Q: The target is a bacterial DUF2283 domain-containing protein: MATVNLDQVLTVVPQVLQLHQKNIWFSYDEEADVLYLNFKKPNRADDSELLDNDVLVRYEGEEVVGMTIMNASKKVGKK

The starting nanobody, numbered sequentially along its chain, is: EVQLVESGGGVVQPGGSLRLSCVASRINLGDYIIAWYRQTPGNQRDWLATITVRGRATYADSVKGRFTVSRDNAKNTVYLQMNSLRPEDTALYYCRDEDLQYWGQGTLVTVSS

Co-folded model of the target and the binder:
């Protein structure tokens, strides 16, 4: 089982707060290297917009309800 | 339980065409954003195309102009029309609901000269 690194989690807290969302759910799909972010549950997005050919912004009406971040591991800082 | 099942794969010559189908049980696909992915051995599954509830489609650059995604809500089916097929399109093809995040078995497409 994966072990959660508490110090690492705490380093992302300031960035998470800057999203200005009451709820944030993350789900990572290793098979596709896709990180799903949802700001609302339940949500049923009815439209989307593709950014930079690898980030899909999902909408319910005009409200952003989530993001599908493709090639997610490639967005981590390089080394 | 929700299941998405891909079909329509097969062997085709370069320049040929195939239409893949994605059918669902227990959900109305017309209420969901559906995406197509493909996978070659040893590689991740790559996004190809997405169709929204309203029918708007977006495509990866590698398939734009050759592939068309559509939906037929009466048949609870989403299609991927693949034209001008190339050997590099050989892969296992999957459909996926962007909200429920379930993978099926896929359908194999082989493009050989």
């Amino acid at each position: 089982m994966a072990t959660v690194n508490l110090d690492q989690v705490l380093t992302v807290v300031p960035q998470v707060l800057q999203l200005h969302q009451k709820n944030i759910w993350f789900s990572y799909d290793e098979e596709a290297d896709v990180l799903y972010l949802n700001f609302k549950k339940p949500n049923r997005a009815d439209d989307s917009e593709l950014l930079d050919n690898d980030v899909l912004v999902r909408y319910e009406g005009e409200e952003v309800v989530g993001m599908t971040i493709m090639n997610a591991s490639k967005k981590v800082g390089k080394k | 339980e929700v299941q998405l099942v891909e079909s329509g794969g097969g062997v085709v010559q370069p320049g040929g065409s195939l239409r893949l189908s994605c059918v669902a049980s227990r959900i109305n696909l017309g209420d969901y954003i559906i995406a197509w992915y493909r996978q070659t051995p040893g590689n991740q599954r790559d996004w190809l195309a997405t169709i929204t509830v309203r029918g708007r489609a977006t495509y990866a650059d590698s398939v734009k102009g050759r592939f068309t995604v559509s939906r037929d809500n009466a048949k609870n089916t989403v299609y991927l029309q693949m034209n001008s097929l190339r050997p590099e399109d050989t892969a296992l093809y999957y459909c996926r609901d962007e909200d429920l995040q379930y993978w099926g078995q896929g359908t194999l497409v082989t493009v050989s000269s």

A: Every structure and binding outcome here is a computational prediction, not a measurement.

Q: In the first trial, do asparagine in place of Asp99 and glycine in place of Leu100, both in the binder's CDR3, compromise binding?

A: Yes, they are predicted to. Asp99 forms a salt bridge with the target's Arg58, while Leu100 has no consistent partner. The variant has no reliable pose, so contacts cannot explain the loss.

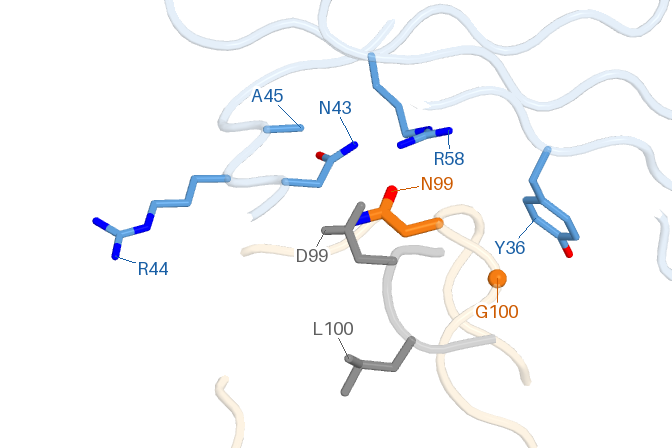
Asparagine in place of Asp99 and glycine in place of Leu100, near target Asn43 and Arg58, with old side chains gray, new ones orange and target residues blue. Each close-up shows one of several predicted models, with close polar atoms joined by dashes; the text goes by what most predictions agree on, which may be fewer bonds.

Q: What is the impact of asparagine in place of Asp99 alone?

A: Predicted binding strength increases greatly, and this becomes the parent sequence. The salt bridge gives way to hydrogen bonds with the target's Asn43 and the backbone of Asn43 and Ala45. An amide can both donate and accept hydrogen bonds, which probably suits this loop. The earlier loss therefore points to glycine, at least in this pairing.

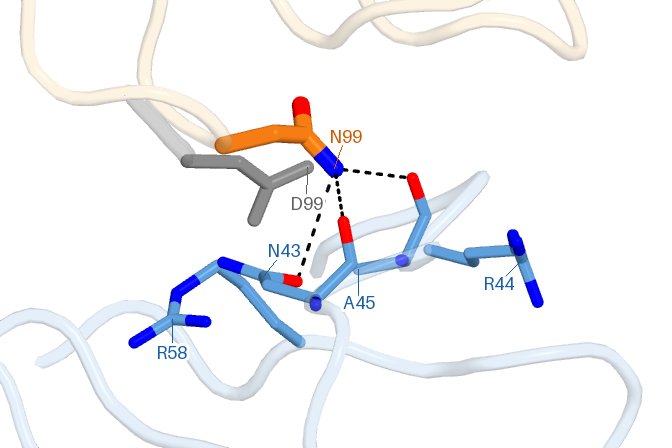
Asparagine in place of Asp99, near target Asn43, Ala45 and Arg58.

Q: Does aspartate in place of CDR3's Glu98 leave the target bound more firmly?

A: No, far less firmly, by prediction. Glu98 hydrogen-bonds to and rests against the target's Tyr36. No dependable pose emerges, but aspartate keeps the charge, so reach may be what matters.

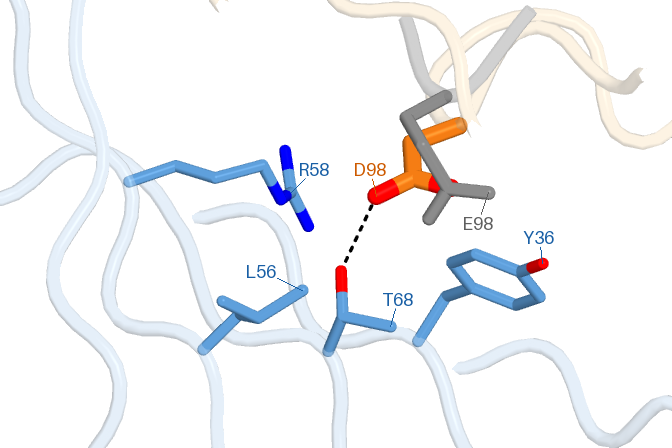
Aspartate in place of Glu98, near target Tyr36 and Thr68.

Q: Does the variant with tyrosine in place of Asn99 bind less well than the parent sequence?

A: Yes, it is expected to bind much less well. The ring lies against the target's Lys41, Pro42 and Asn43, but the amide's hydrogen bonds vanish. Packing seems a poor substitute.

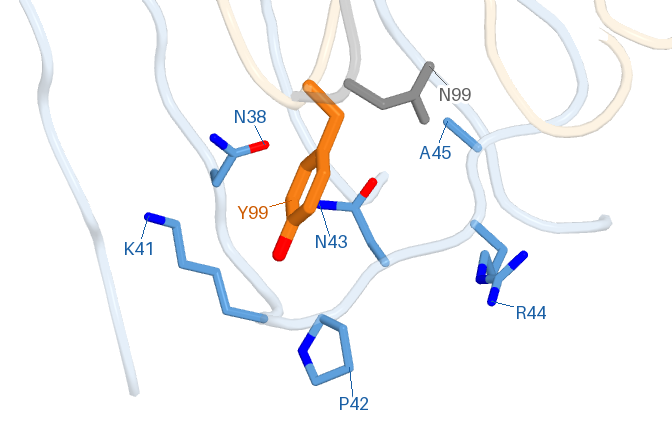
Tyrosine in place of Asn99, near target Lys41, Pro42 and Asn43.

Q: Do isoleucine in place of CDR2's Thr52 and leucine in place of Glu98 favour binding or disfavour it?

A: They strongly disfavour it in the model. Thr52 hydrogen-bonds to the target's Asp47 and touches Asp47 and Ser48. Neither new side chain can hydrogen-bond, a plausible cost, though the pose is too uncertain to tell.

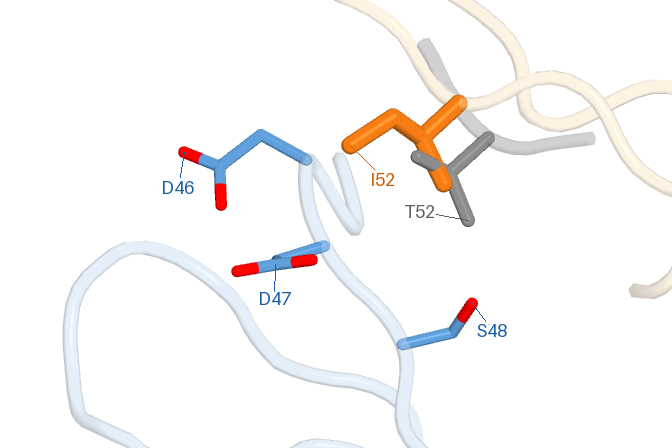
Isoleucine in place of Thr52, near target Asp47 and Ser48.

Q: Explain what tryptophan in place of CDR1's Ile33 and tyrosine in place of Asn99 do to binding.

A: They severely impair predicted binding. Ile33 nestles against the target's Ala45, Asp46, Asp47 and Arg58; tryptophan retains only Arg58, and tyrosine finds no stable partner. Tyrosine is already costly alone, so tryptophan's share is unclear.

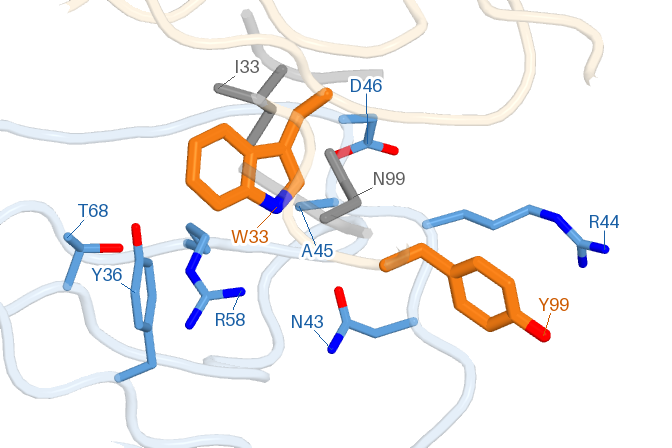
Tryptophan in place of Ile33 and tyrosine in place of Asn99, near target Asn43, Ala45 and Arg58.

Q: Do serine in place of Thr52 and aspartate in place of Glu98 compromise binding?

A: Yes, heavily, according to the prediction. Serine keeps the hydrogen bond to the target's Asp47 but loses touch with Ser48. Aspartate hydrogen-bonds to the target's Thr68 instead of Tyr36, and its earlier showing suggests it could account for the loss.

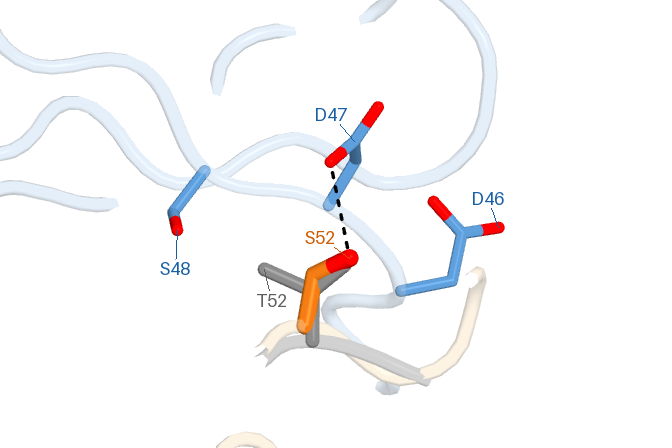
Serine in place of Thr52, near target Asp47 and Ser48.

Q: Identify the impact of lysine in place of Ile33 with serine in place of Thr52.

A: Computed binding strength falls sharply, with no trustworthy pose. Lysine puts a charge where isoleucine packs beside the target's Arg58, and serine lacks threonine's methyl group. Either might be responsible.

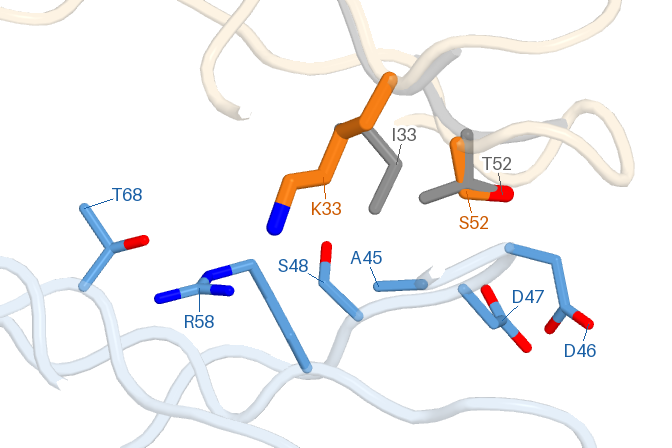
Lysine in place of Ile33 and serine in place of Thr52, laid onto the parent sequence's pose near target Asp47 and Arg58.

Q: I'm curious whether phenylalanine in place of Thr52 holds the target more firmly.

A: No, the predicted hold is far weaker, and the pose is unresolved. A bulky ring cannot supply the hydroxyl's bond to the target's Asp47 and may crowd that strand.

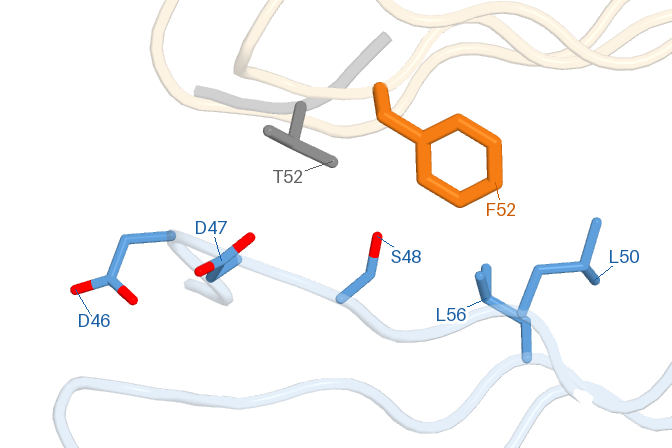
Phenylalanine in place of Thr52, near target Asp47 and Ser48.

Q: With leucine in place of Thr52 and methionine in place of CDR3's Gln101, does the nanobody bind less well?

A: Yes, far less well in the model, which settles on no clear pose. Gln101 hydrogen-bonds to the target's Ser27 and leans on Tyr36. Both edits remove polar groups, and their effects cannot be separated.

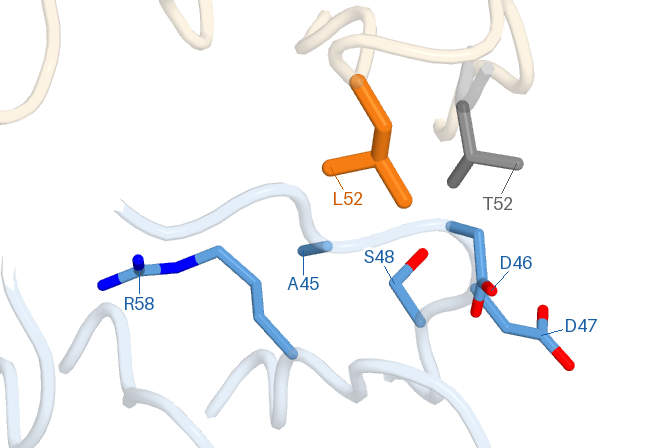
Leucine in place of Thr52, near target Asp47 and Ser48.

Q: Do lysine in place of Arg54 and histidine in place of Thr58, both in CDR2, favour binding or disfavour it?

A: They are predicted to favour it, and both enter the parent sequence. Lysine preserves the backbone hydrogen bond to the target's Asp46 and the contact with Asp47, though not the packing on Asp46. Threonine touches only the target's Leu50, whereas histidine hydrogen-bonds to Ser48's side chain and backbone and lies against Ser48, Glu49, Leu50 and Leu56. Histidine looks the likelier contributor, but this trial cannot isolate it.

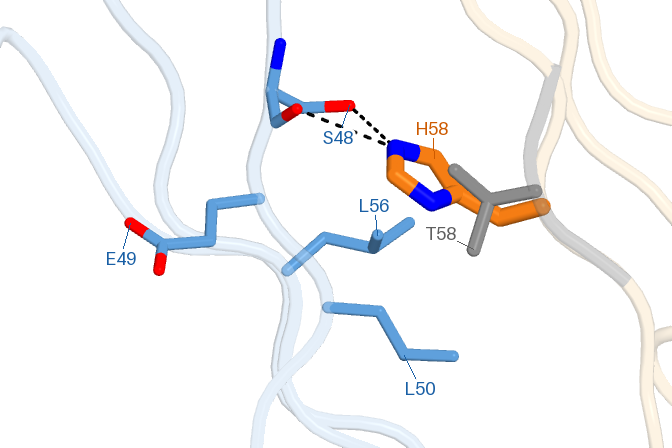
Histidine in place of Thr58, near target Ser48, Glu49, Leu50 and Leu56.

Q: What does phenylalanine in place of Ile33 do to binding?

A: It impairs modelled binding. The ring keeps isoleucine's partners and adds the target's Ser48, but the binder's Thr52 and Asn99 lose contacts. Extra bulk may disturb the fit elsewhere.

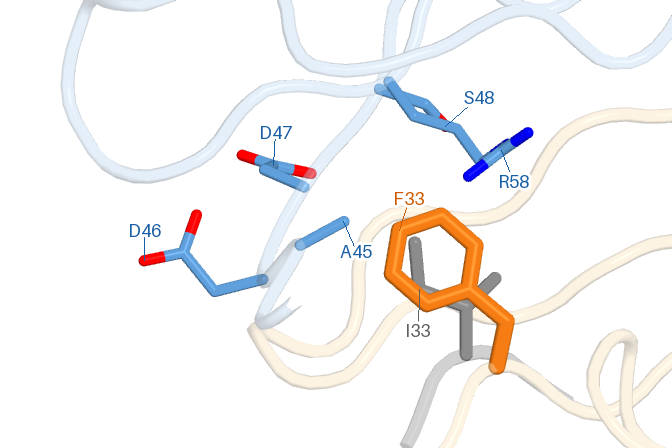
Phenylalanine in place of Ile33, near target Asp47, Ser48 and Arg58.

Q: Does isoleucine in place of CDR2's Val53 compromise binding?

A: Yes, predicted binding weakens. Both residues rest on the target's Asp46 and share a backbone hydrogen bond with it, so local contacts explain little. The binder's Asn99 does lose part of its hold on the target's Asn43.

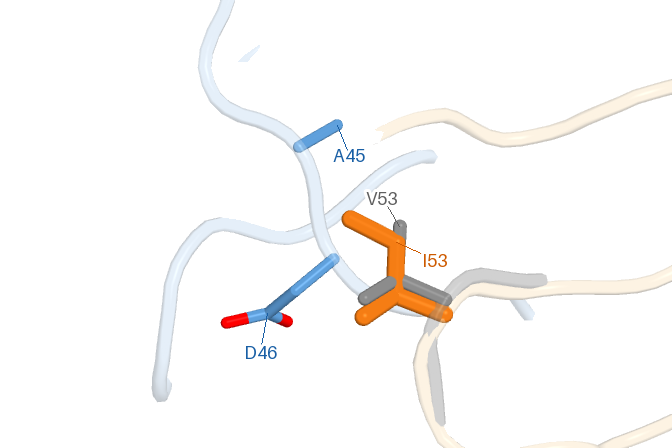
Isoleucine in place of Val53, near target Ala45 and Asp46.

Q: And the impact of leucine in place of Val53?

A: Expected binding strength drops steeply. Its own contacts persist, but the binder's Lys54 trades its backbone bond with the target's Asp46 for a salt bridge, and Asn99 loses its bond to the target's Ala45. Valine's compact, branched shape may best preserve the backbone pairing.

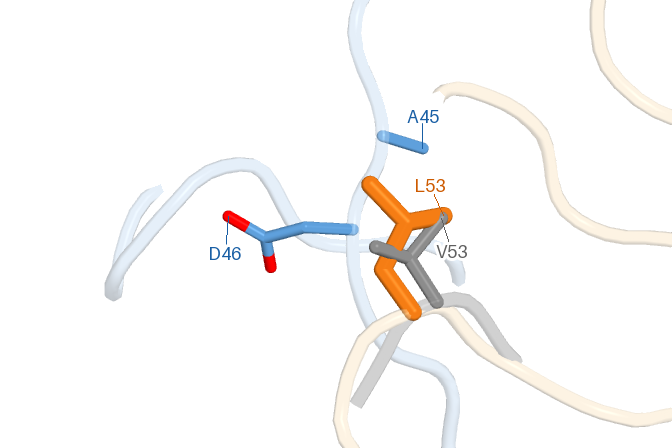
Leucine in place of Val53, near target Ala45 and Asp46.

Q: Does alanine in place of His58 leave the target bound more firmly?

A: No, less firmly, the prediction says. Only the contact with the target's Leu50 survives, suggesting that histidine's hydrogen bonds and broad packing do contribute.

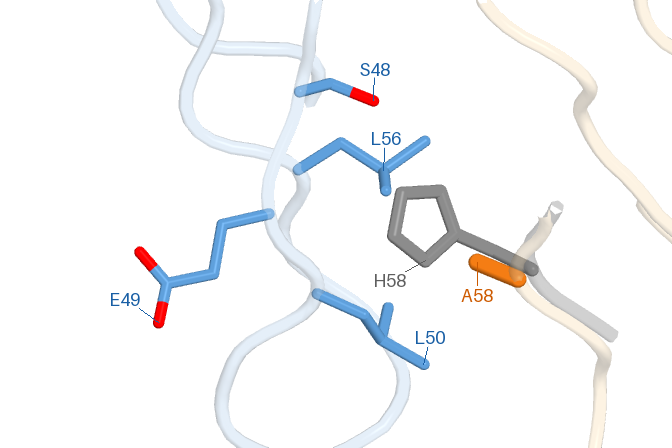
Alanine in place of His58, near target Ser48 and Leu50.

Q: Does the variant with alanine in place of CDR2's Thr50 bind less well?

A: Yes, much less well, as computed. Threonine sits against the target's Leu56, which alanine only grazes. Losing that packing may leave a gap.

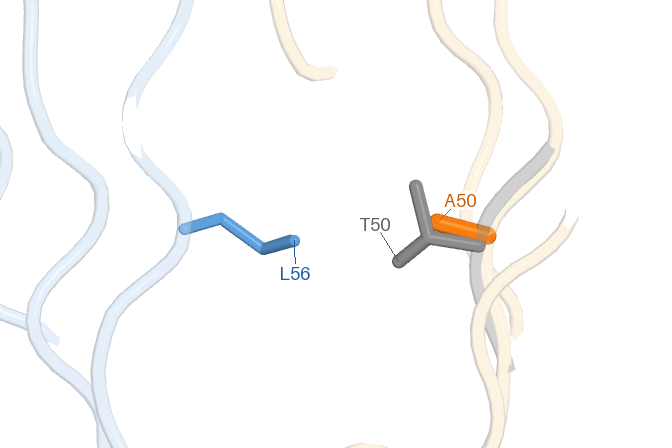
Alanine in place of Thr50, near target Leu56.

Q: Do methionine in place of Thr50 and asparagine in place of Thr52 favour binding or disfavour it?

A: The model strongly disfavours them. Methionine still meets the target's Leu56, and asparagine hydrogen-bonds to Asp47 and now Ser48. Yet the binder's Ile33 loses the target's Ala45, Asp46 and Asp47, perhaps because either larger residue shifts the fit.

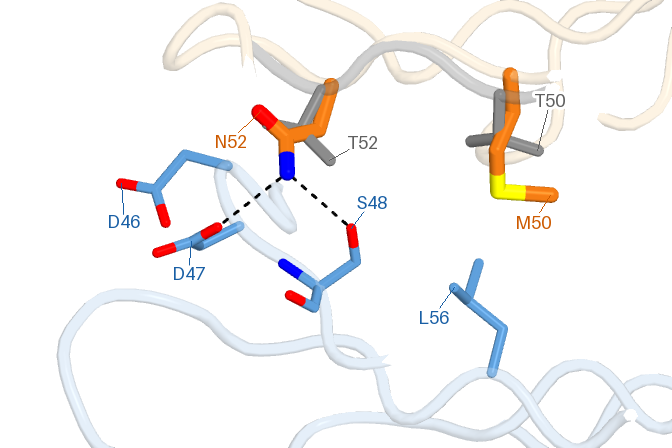
Methionine in place of Thr50 and asparagine in place of Thr52, near target Asp47, Ser48 and Leu56.

Q: Explain what tryptophan in place of Ile33 and lysine in place of Val53 do.

A: They greatly impair predicted binding. Both hydrogen-bond to the backbone of the target's Ala45, but position 53 loses its backbone pairing with Asp46, and framework contacts with the target's Glu31, Ala32 and Val34 are lost. Neither edit can be singled out.

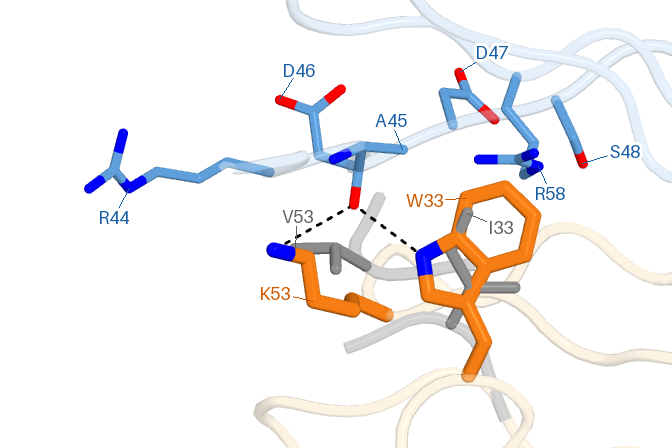
Tryptophan in place of Ile33 and lysine in place of Val53, near target Ala45 and Asp46.

Q: Does arginine in place of Gln101 compromise binding?

A: Yes, it is predicted to. Glutamine's contacts with the target's Ser27 and Tyr36 go unreplaced, and the binder's Arg96 loses its hydrogen bond to that tyrosine. The long, charged side chain seems a poor fit.

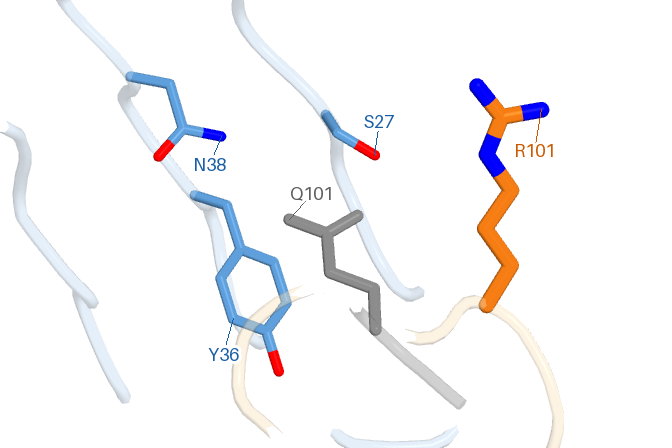
Arginine in place of Gln101, near target Ser27 and Tyr36.

Q: Which design is best overall?

A: The one with lysine in place of Arg54, histidine in place of Thr58 and asparagine in place of Asp99. It is predicted to bind far better than the start, with a confidently modelled interface: EVQLVESGGGVVQPGGSLRLSCVASRINLGDYIIAWYRQTPGNQRDWLATITVKGRAHYADSVKGRFTVSRDNAKNTVYLQMNSLRPEDTALYYCRDENLQYWGQGTLVTVSS

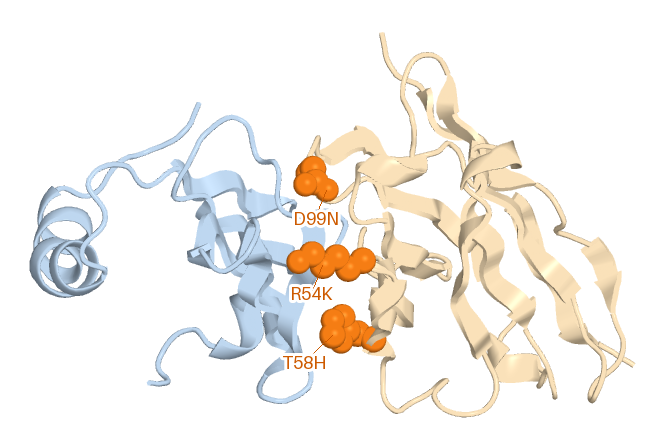
The whole final complex, with the target pale blue, the binder pale orange and side chains that differ from the start as orange spheres.

Q: What does this target want from a binder?

A: Along the target's strand from Asp46 to Leu50, the predictions favour a compact valine at binder position 53 for backbone pairing, a small hydroxyl-bearing threonine at 52 and a polar ring, histidine, at 58. They favour isoleucine at 33 and threonine at 50 for close packing.

In CDR3, they favour a neutral amide at 99 for the target's Asn43 loop, with glutamate's reach at 98 and glutamine at 101 around the target's Tyr36. The binder's Arg45, Arg56 and Arg96 form salt bridges with the target's Glu31, Asp47 and Asp29, respectively, and its Trp47 and Trp103 add packing, though none of these is varied.

The predictions argue against added bulk at 33, 52, 53 and 99, shorter side chains at 50, 58 and 98, arginine at 101 and, less directly, glycine at 100. New local contacts are no guarantee of better predicted binding when established ones give way elsewhere.